Side-chain replacements in a nanobody against a Serratia symbiotica fimbrial protein

The target is a fimbrial protein from Serratia symbiotica: MASQQEVKLGHITQNELKDQGSSKPRPFGIQLENCDITAVGKVVSITFDGSTAGSGTTANLLGIPGVRGAGIAITDANGNRIALGQKTSLLKLVQGDNRLYFSAYLQGLASAAVVPGEFSSIADFVIDYQ

The starting nanobody, numbered sequentially, is: EVQLVESGGGLVQAGGSLRLSCAASGRTFIILAMGWFRQAPGKERTFVARIYISNGRTYYADSVKGRFTISRDNAKNTVYLQMNSLKPEDTAIYYCAAADFESDDDDYDYWGQGTQVTVSS

A model of the two together, with the target as the first chain:
């Protein structure tokens, strides 16, 4: 079974999301312990999966149940958006422990107004060793 | 380790402009945000501007809003501070700083050596 992580996005105001604005990013990591790069290879890619939201330039965000005016964006450490279902670029591993770095933030969408309220969402991730 | 190197400081007359640069090297993939701080003689170091790497969201101190713009070039791991309408009160050593993924608030782990900006009246 895959390890579970909780990423808290904090309090986000409607003003931050208006006109397709976005919230303060919150960092998270995926820890890979005791990697033997002679056995699993020297590179890895990650795919995030879940229900999708958004369109156009903000397509393939992680959808939020009951929310139509916002989705969750995920980026790699360089600020490149990671669309749900899309493999990341290849990430280099070192022998032993590795940590892969990402960020998540709310992205306002043009399709609907953001309604105040509590929210949560779930995404799975798959690690592809090469 | 992350290393930060500032450049672009100098002497300028009031009303003028300068552009500061800060190049990051080393383990740049751990950087969450980069920013600028300044320290005038005899004063404490104060926040000027911050930009987040993942989505480009920016924050500014009230004293520089509308005059300074922080921007980034992620491909070069470089941030810039465009300083317009400079005043003698902007005279300071300007420091580039970076917060890593383990930093929550205004806790910056990496600092440059600083670059002097002097604004003459």
């Amino acid at each position: 079974m895959a390890s579970q992580q909780e990423v808290k996005l904090g309090h986000i105001t409607q003003n931050e999301l208006k006109d397709q604005g976005s919230s303060k990013p919150r960092p998270f990591g995926i820890q890979l312990e005791n990697c033997d790069i002679t056995a699993v290879g020297k590179v890895v890619s990650i795919t995030f999966d879940g229900s999708t939201a958004g369109s156009g330039t903000t397509a393939n965000l992680l959808g939020i149940p009951g929310v139509r005016g916002a989705g969750i964006a995920i980026t790699d450490a360089n600020g490149n958006r990671i669309a749900l279902g899309q493999k990341t670029s290849l990430l280099k591993l070192v022998q032993g422990d590795n940590r892969l770095y990402f960020s998540a933030y709310l992205q306002g969408l043009a399709s609907a107004a953001v309604v105040p309220g509590e929210f949560s969402s779930i995404a799975d991730f798959v690690i592809d060793y090469q | 380790e992350v290393q930060l190197v500032e450049s672009g400081g100098g002497l300028v007359q009031a009303g003028g402009s300068l552009r500061l640069s800060c190049a990051a090297s080393g383990r740049t993939f751990i950087i969450l945000a980069m920013g600028w701080f300044r320290q005038a003689p005899g004063k404490e170091r104060t926040f000027v501007a911050r930009i987040y790497i993942s989505n480009g969201r920016t924050y500014y101190a009230d004293s520089v809003k509308g005059r300074f713009t922080i921007s980034r070039d992620n491909a070069k791991n470089t941030v810039y501070l465009q300083m317009n309408s400079l005043k003698p009160e902007d005279t300071a050593i300007y420091y580039c700083a970076a917060a890593d993924f383990e930093s929550d608030d205004d806790d910056y782990d990496y600092w440059g050596q600083g670059t002097q900006v002097t604004v003459s009246s």

All structures and outcomes here are computed predictions, untested by experiment.

The first mutant, Phe101→Arg/Glu102→Phe in CDR3, is predicted to weaken binding. In the starting binder, Phe101 rests against the target's Pro27, Tyr101 and Phe102, while Glu102 forms a salt bridge with target Arg99. The mutant has no reliable pose to inspect, but it plausibly puts a charge on a nonpolar patch while depriving Arg99 of its partner. The starting design remains the incumbent, the best so far.

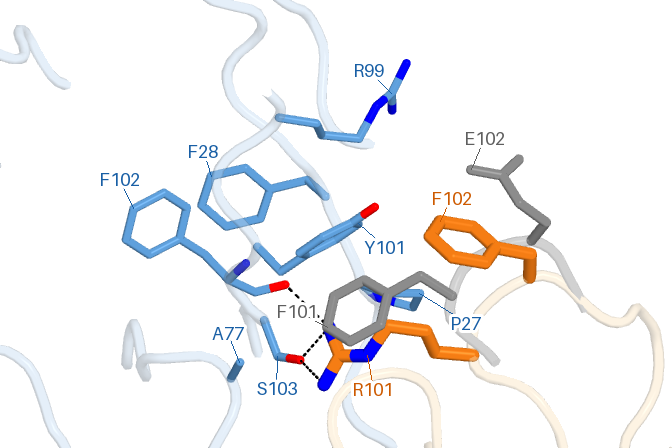
Phe101→Arg/Glu102→Phe, with old side chains gray, new ones orange, and target residues including Pro27, Arg99, Tyr101 and Phe102 blue. Dashes in these pictures mark polar contacts in a single prediction; only those that persist from model to model count as bonds in the text.

Glu102→Leu alone is expected to hurt. Leucine cannot form the salt bridge to target Arg99, and the binder's placement again becomes uncertain, suggesting that the charge pair matters in its own right.

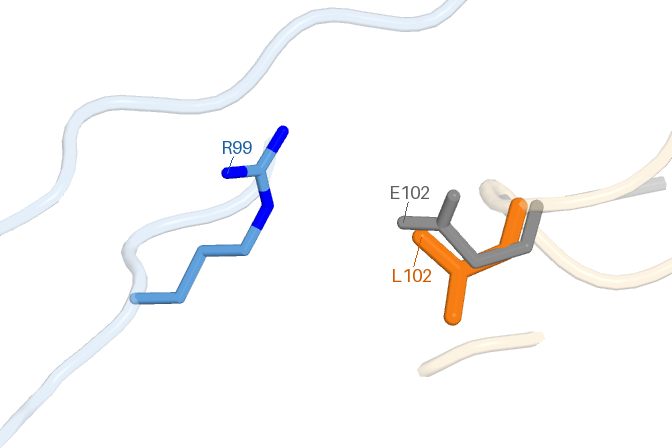
Glu102→Leu beside target Arg99.

Ile31→Val in CDR1 is computed to be favorable. Isoleucine only grazes target Ala77, and the smaller valine has no lasting contact, so the benefit is probably indirect. Binder Ser54 gains a hydrogen bond to target Ser103, and binder Phe101 and Glu102 gain packing against target Ala77 and Arg99, respectively. Meanwhile, binder Phe29 and Arg57 lose their packing against target Tyr101 and Glu16. Val31 joins the incumbent.

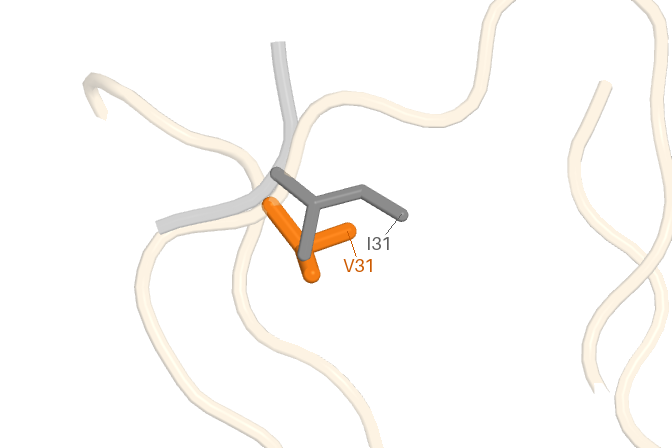
Ile31→Val, with no target residue near enough to draw.

Val31→Leu/Ser54→Phe is predicted to weaken binding greatly. In CDR2, Ser54 lies against target Pro25 and hydrogen-bonds to target Ser103. Phenylalanine lacks the hydroxyl and may be too bulky here, though no dependable pose emerges and the leucine could share the blame.

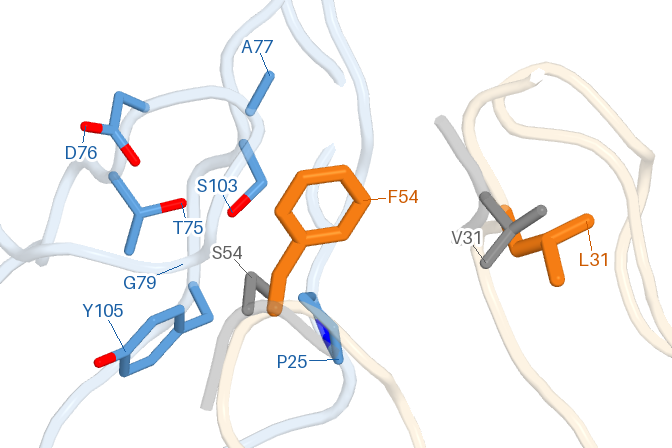
Val31→Leu/Ser54→Phe near target Pro25, Thr75, Ala77 and Ser103.

Ile53→Gly/Ser54→Phe, both in CDR2, is computed to be strongly unfavorable. Binder Ile53 only brushes the target loop from Ala77 to Gly79, but glycine could loosen CDR2 itself. The complex cannot be modelled with confidence, and the phenylalanine shared with the previous mutant points toward crowding at position 54.

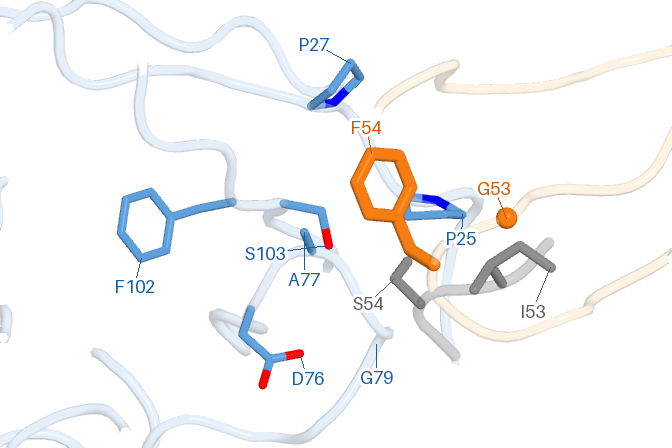
Ile53→Gly/Ser54→Phe near target Pro25, Ala77, Gly79 and Ser103.

Pairing CDR2 and CDR3 replacements in Tyr59→Arg/Phe101→Trp is expected to hurt. Binder Tyr59 lightly touches target Glu16 and Lys24, whereas arginine finds no steady partner. Tryptophan keeps the phenylalanine's neighbors and adds target Ser103, and the binder's framework Asn74 gains a hydrogen bond to the backbone of target Asn78. However, binder Leu32, Ser54 and Glu102 all lose packing, which may outweigh those gains.

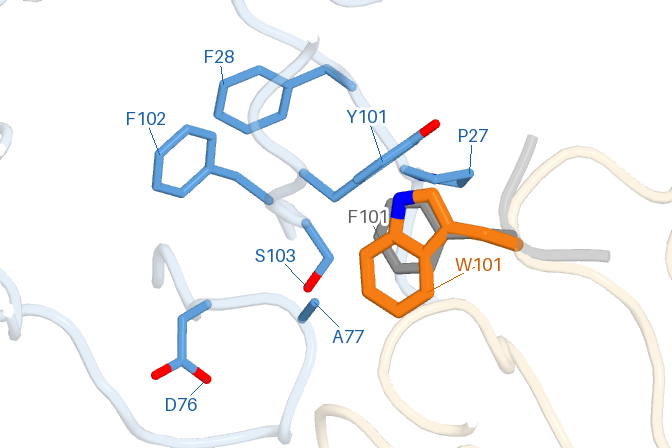
Phe101→Trp among target Pro27, Ala77, Tyr101, Phe102 and Ser103.

On its own, Phe101→Trp is computed to be unfavorable. The larger ring gives up target Ala77, reaches target Phe28 and Gly29, and hydrogen-bonds to the backbone of target Phe102. Binder Arg57 also regains its packing against target Glu16. These contacts do not explain the decline, a reminder that touching more of the target need not mean fitting it better.

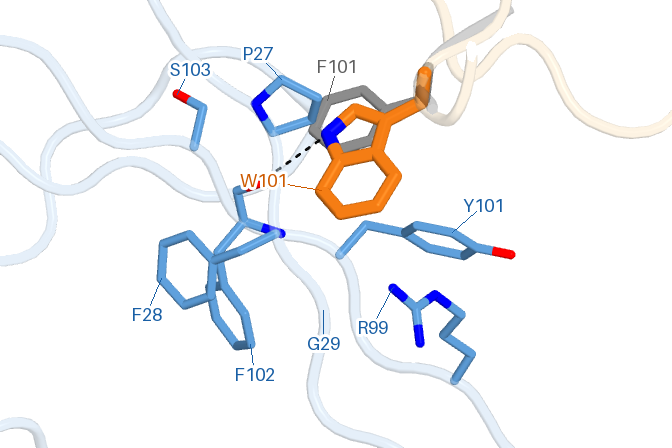
Phe101→Trp with target Pro27, Phe28, Gly29, Tyr101 and Phe102.

With Glu102→Asp, binding is predicted to weaken. Glutamate lies along target Arg99 and Tyr101 and pairs with the arginine's charge, while aspartate, one methylene shorter, scarcely reaches either. This position appears to need length as well as negative charge.

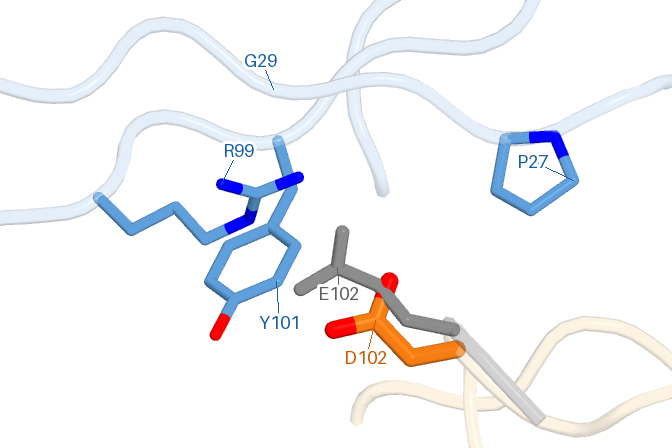
Glu102→Asp near target Arg99 and Tyr101.

Leu32→Tyr/Tyr59→Phe is expected to hurt. In CDR1, Leu32 touches target Pro27; tyrosine extends across target Pro25, Arg26 and Pro27 and hydrogen-bonds to the Pro25 backbone. Binder Phe59 settles against target Lys24, and binder Glu102 gains a hydrogen bond to target Tyr101. The cost may lie elsewhere, as binder Ser54 loses its bond to target Ser103, and binder Phe101 and Glu102 lose packing against target Phe102 and Arg99.

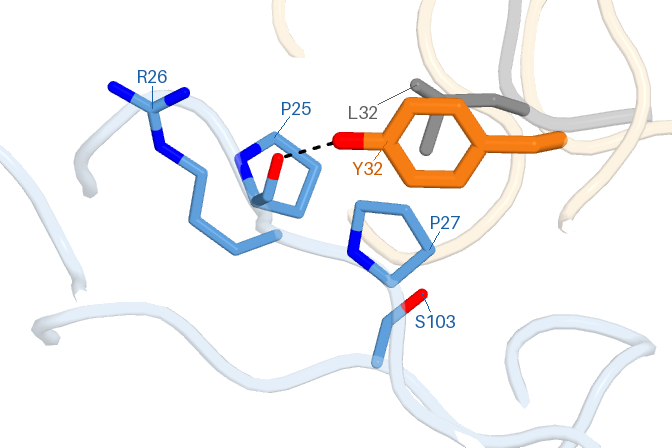
Leu32→Tyr alongside target Pro25, Arg26 and Pro27.

Asn55→Ser in CDR2 is predicted to weaken binding sharply. The asparagine hydrogen-bonds to target Ser22 and the backbone of Ser23 while nestling against target Pro25 and Tyr105. With serine, no trustworthy pose is found. Its short hydroxyl side chain probably cannot stand in for an amide that donates and accepts hydrogen bonds through separate atoms.

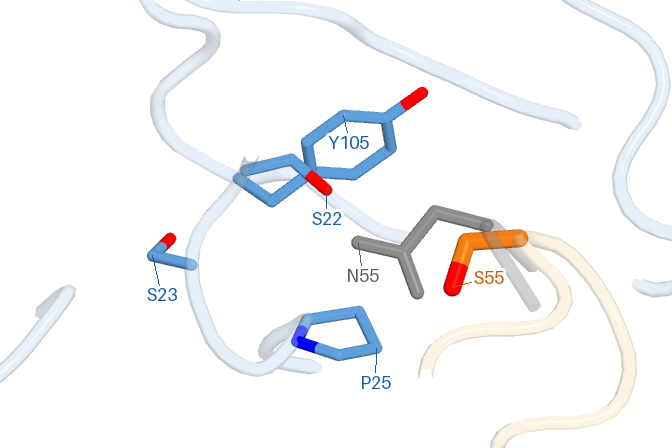
Asn55→Ser laid onto the incumbent's pose, with target Ser22, Ser23, Pro25 and Tyr105.

Asn55→His/Phe101→Met is computed to be highly unfavorable. Histidine changes the hydrogen-bonding geometry facing target Ser22 and Ser23, and methionine removes the flat ring beside target Pro27 and Tyr101. Either could be responsible, and the mutant's placement is too uncertain to tell.

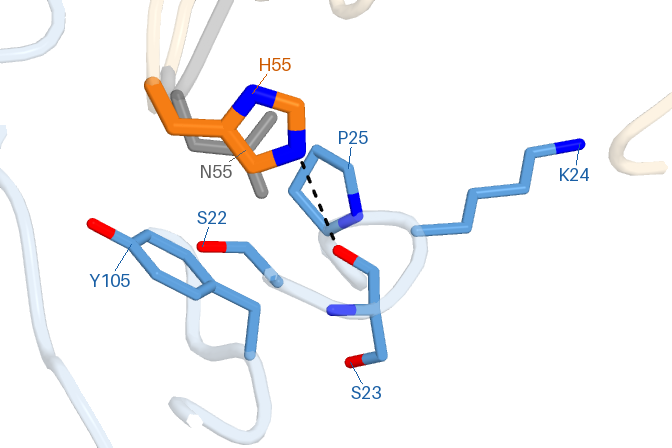
Asn55→His near target Ser22, Ser23, Pro25 and Tyr105.

Ser54→Ala/Arg57→Lys in CDR2 is predicted to strengthen binding. Alanine still sits against target Pro25 but gives up the hydrogen bond to target Ser103, so that bond appears dispensable. Lysine preserves arginine's hydrogen bond to the backbone of target Ser22. The contacts do not account for the gain, and neither replacement can be credited alone. Both enter the incumbent alongside Val31.

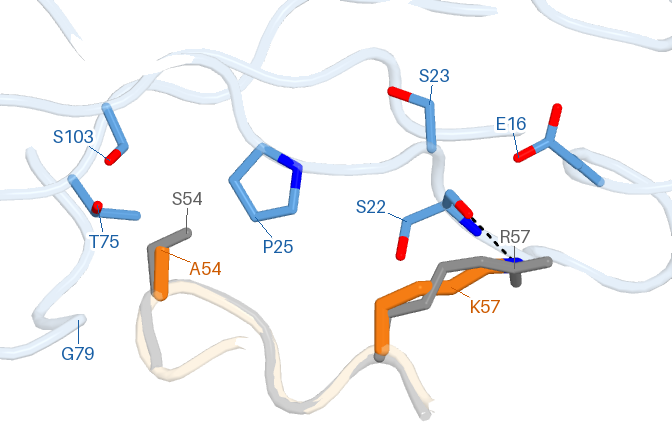
Ser54→Ala/Arg57→Lys with target Glu16, Ser22, Pro25 and Ser103.

Leu32→Gly/Lys57→Gly is expected to hurt. The binder loses leucine's contact with target Pro27 and lysine's bond to the target Ser22 backbone, and neither glycine supplies a substitute. Greater loop flexibility may add to the cost.

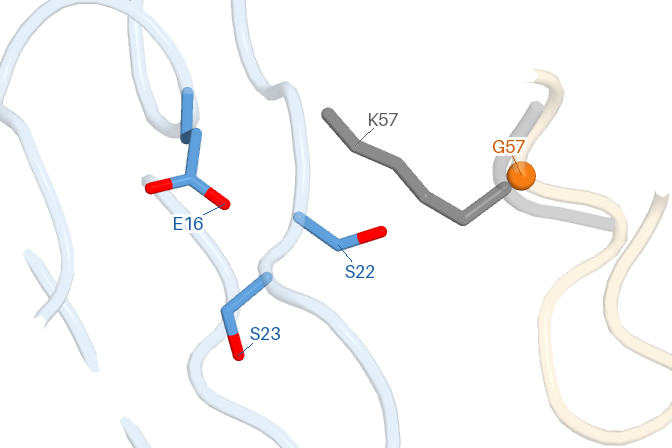
Lys57→Gly near target Glu16, Ser22 and Ser23.

For Ala54→Phe/Lys57→Arg, the computed effect is strongly unfavorable. No reliable pose remains. Since earlier incumbents accommodate Arg57, the likelier cause is a bulky ring where alanine fits against target Pro25, consistent with the other mutants carrying Phe54.

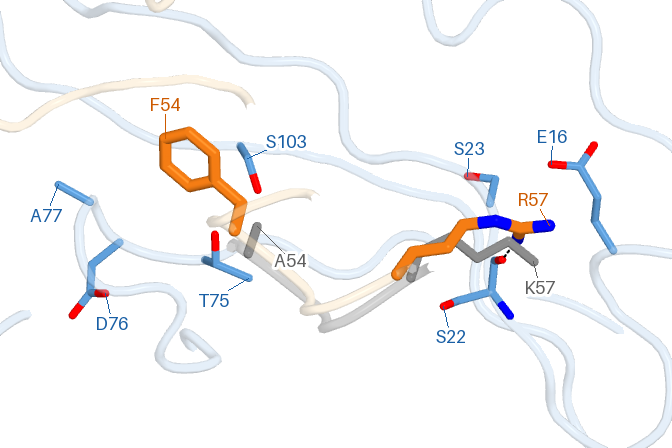
Ala54→Phe/Lys57→Arg near target Glu16, Ser22, Thr75 and Ser103.

Leu32→Phe/Asp100→Thr is expected to help. Where leucine touches only target Pro27, phenylalanine covers Pro25, Arg26 and Pro27, and aromatic faces generally pack well against proline rings. Binder position 100, in CDR3, has no stable target contact before or after. Elsewhere, binder Tyr59 gains packing against target Lys24, binder Asp106 forms a salt bridge with that lysine, and binder Glu102 hydrogen-bonds to target Tyr101. Broader coverage is a tempting explanation, but Tyr32 covers the same stretch in an unfavorable mutant, and Thr100 could contribute by reshaping CDR3. The incumbent takes both replacements.

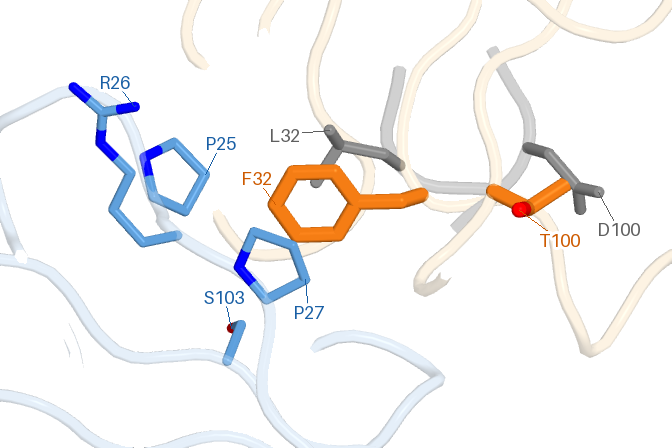
Leu32→Phe/Asp100→Thr with target Pro25, Arg26, Pro27 and Ser103.

Ala54→Asn/Asn55→Trp is predicted to weaken binding severely. The pose shifts, with binder Asn54 leaving target Pro25 to touch Asn78 and hydrogen-bond to the Ala77 backbone. Binder Trp55 lies against target Pro25, Gly79 and Ser103 but makes no bond to Ser22 or Ser23. A salt bridge from binder Asp105 to target Lys24 also disappears. The new contacts seem a poor exchange for those polar anchors.

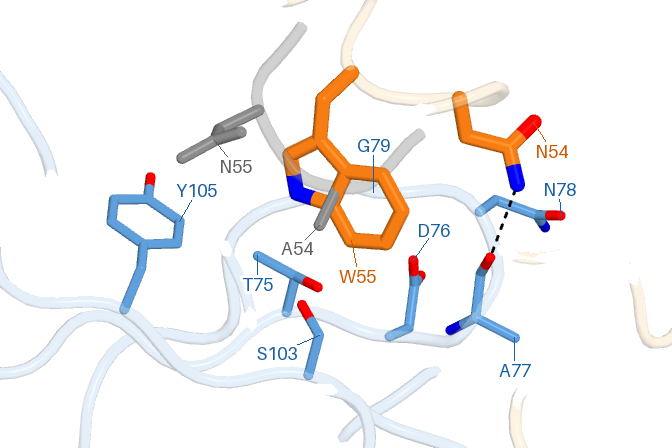
Ala54→Asn/Asn55→Trp near target Ala77, Asn78, Gly79 and Ser103.

Phe32→Leu/Asn55→Ser is expected to hurt badly. It removes both the ring spanning target Pro25 to Pro27 and the amide bonded to target Ser22 and Ser23, leaving the pose unresolved. Given its earlier effect alone, the serine may be enough to explain the decline.

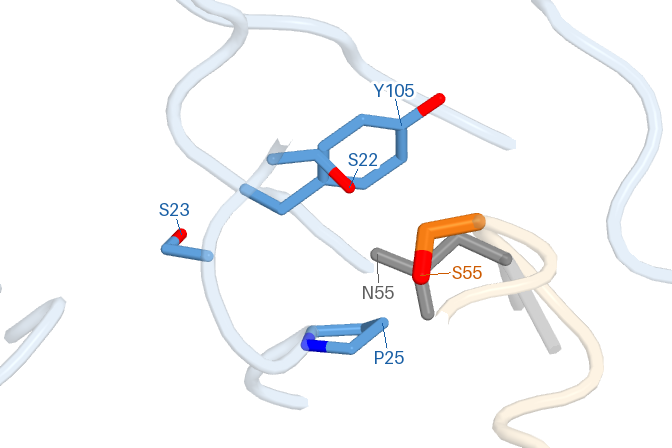
Asn55→Ser beside target Ser22, Ser23, Pro25 and Tyr105.

The best design overall carries Ile31→Val/Leu32→Phe/Ser54→Ala/Arg57→Lys/Asp100→Thr. Its interface is modelled with confidence, and it is predicted to bind far better than the starting nanobody.

Its sequence is: EVQLVESGGGLVQAGGSLRLSCAASGRTFIVFAMGWFRQAPGKERTFVARIYIANGKTYYADSVKGRFTISRDNAKNTVYLQMNSLKPEDTAIYYCAAATFESDDDDYDYWGQGTQVTVSS

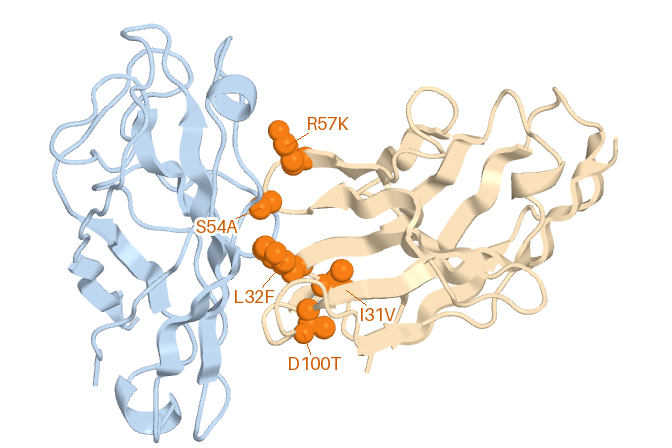
The whole final complex, with the target pale blue, the binder pale orange, and side chains that differ from the start as orange spheres.

Against this target, the predictions favor aromatic packing around its Lys24 to Pro27 stretch, flanked by well-placed polar groups. Binder Phe32 and Tyr52 cover that stretch, Tyr59 touches target Lys24 and hydrogen-bonds to target Glu16, and Phe101 fits the target patch of Pro27, Ala77, Tyr101 and Phe102. In CDR2, they favor a small residue at 54, asparagine at 55 to bond with target Ser22 and Ser23, and a long hydrogen-bond donor such as lysine at 57. In CDR3, they favor glutamate at 102 to reach target Arg99, while binder Asp105 pairs with target Lys24 and Arg26, and Asp106 with Lys24. Valine at binder position 31 is expected to help without steady contact.

The predictions argue against replacing binder Asn55, shortening or neutralizing Glu102, and enlarging Phe101 to tryptophan. On the evidence of paired replacements only, they also disfavor bulk at position 54 and stripping positions 32 and 57 down to glycine.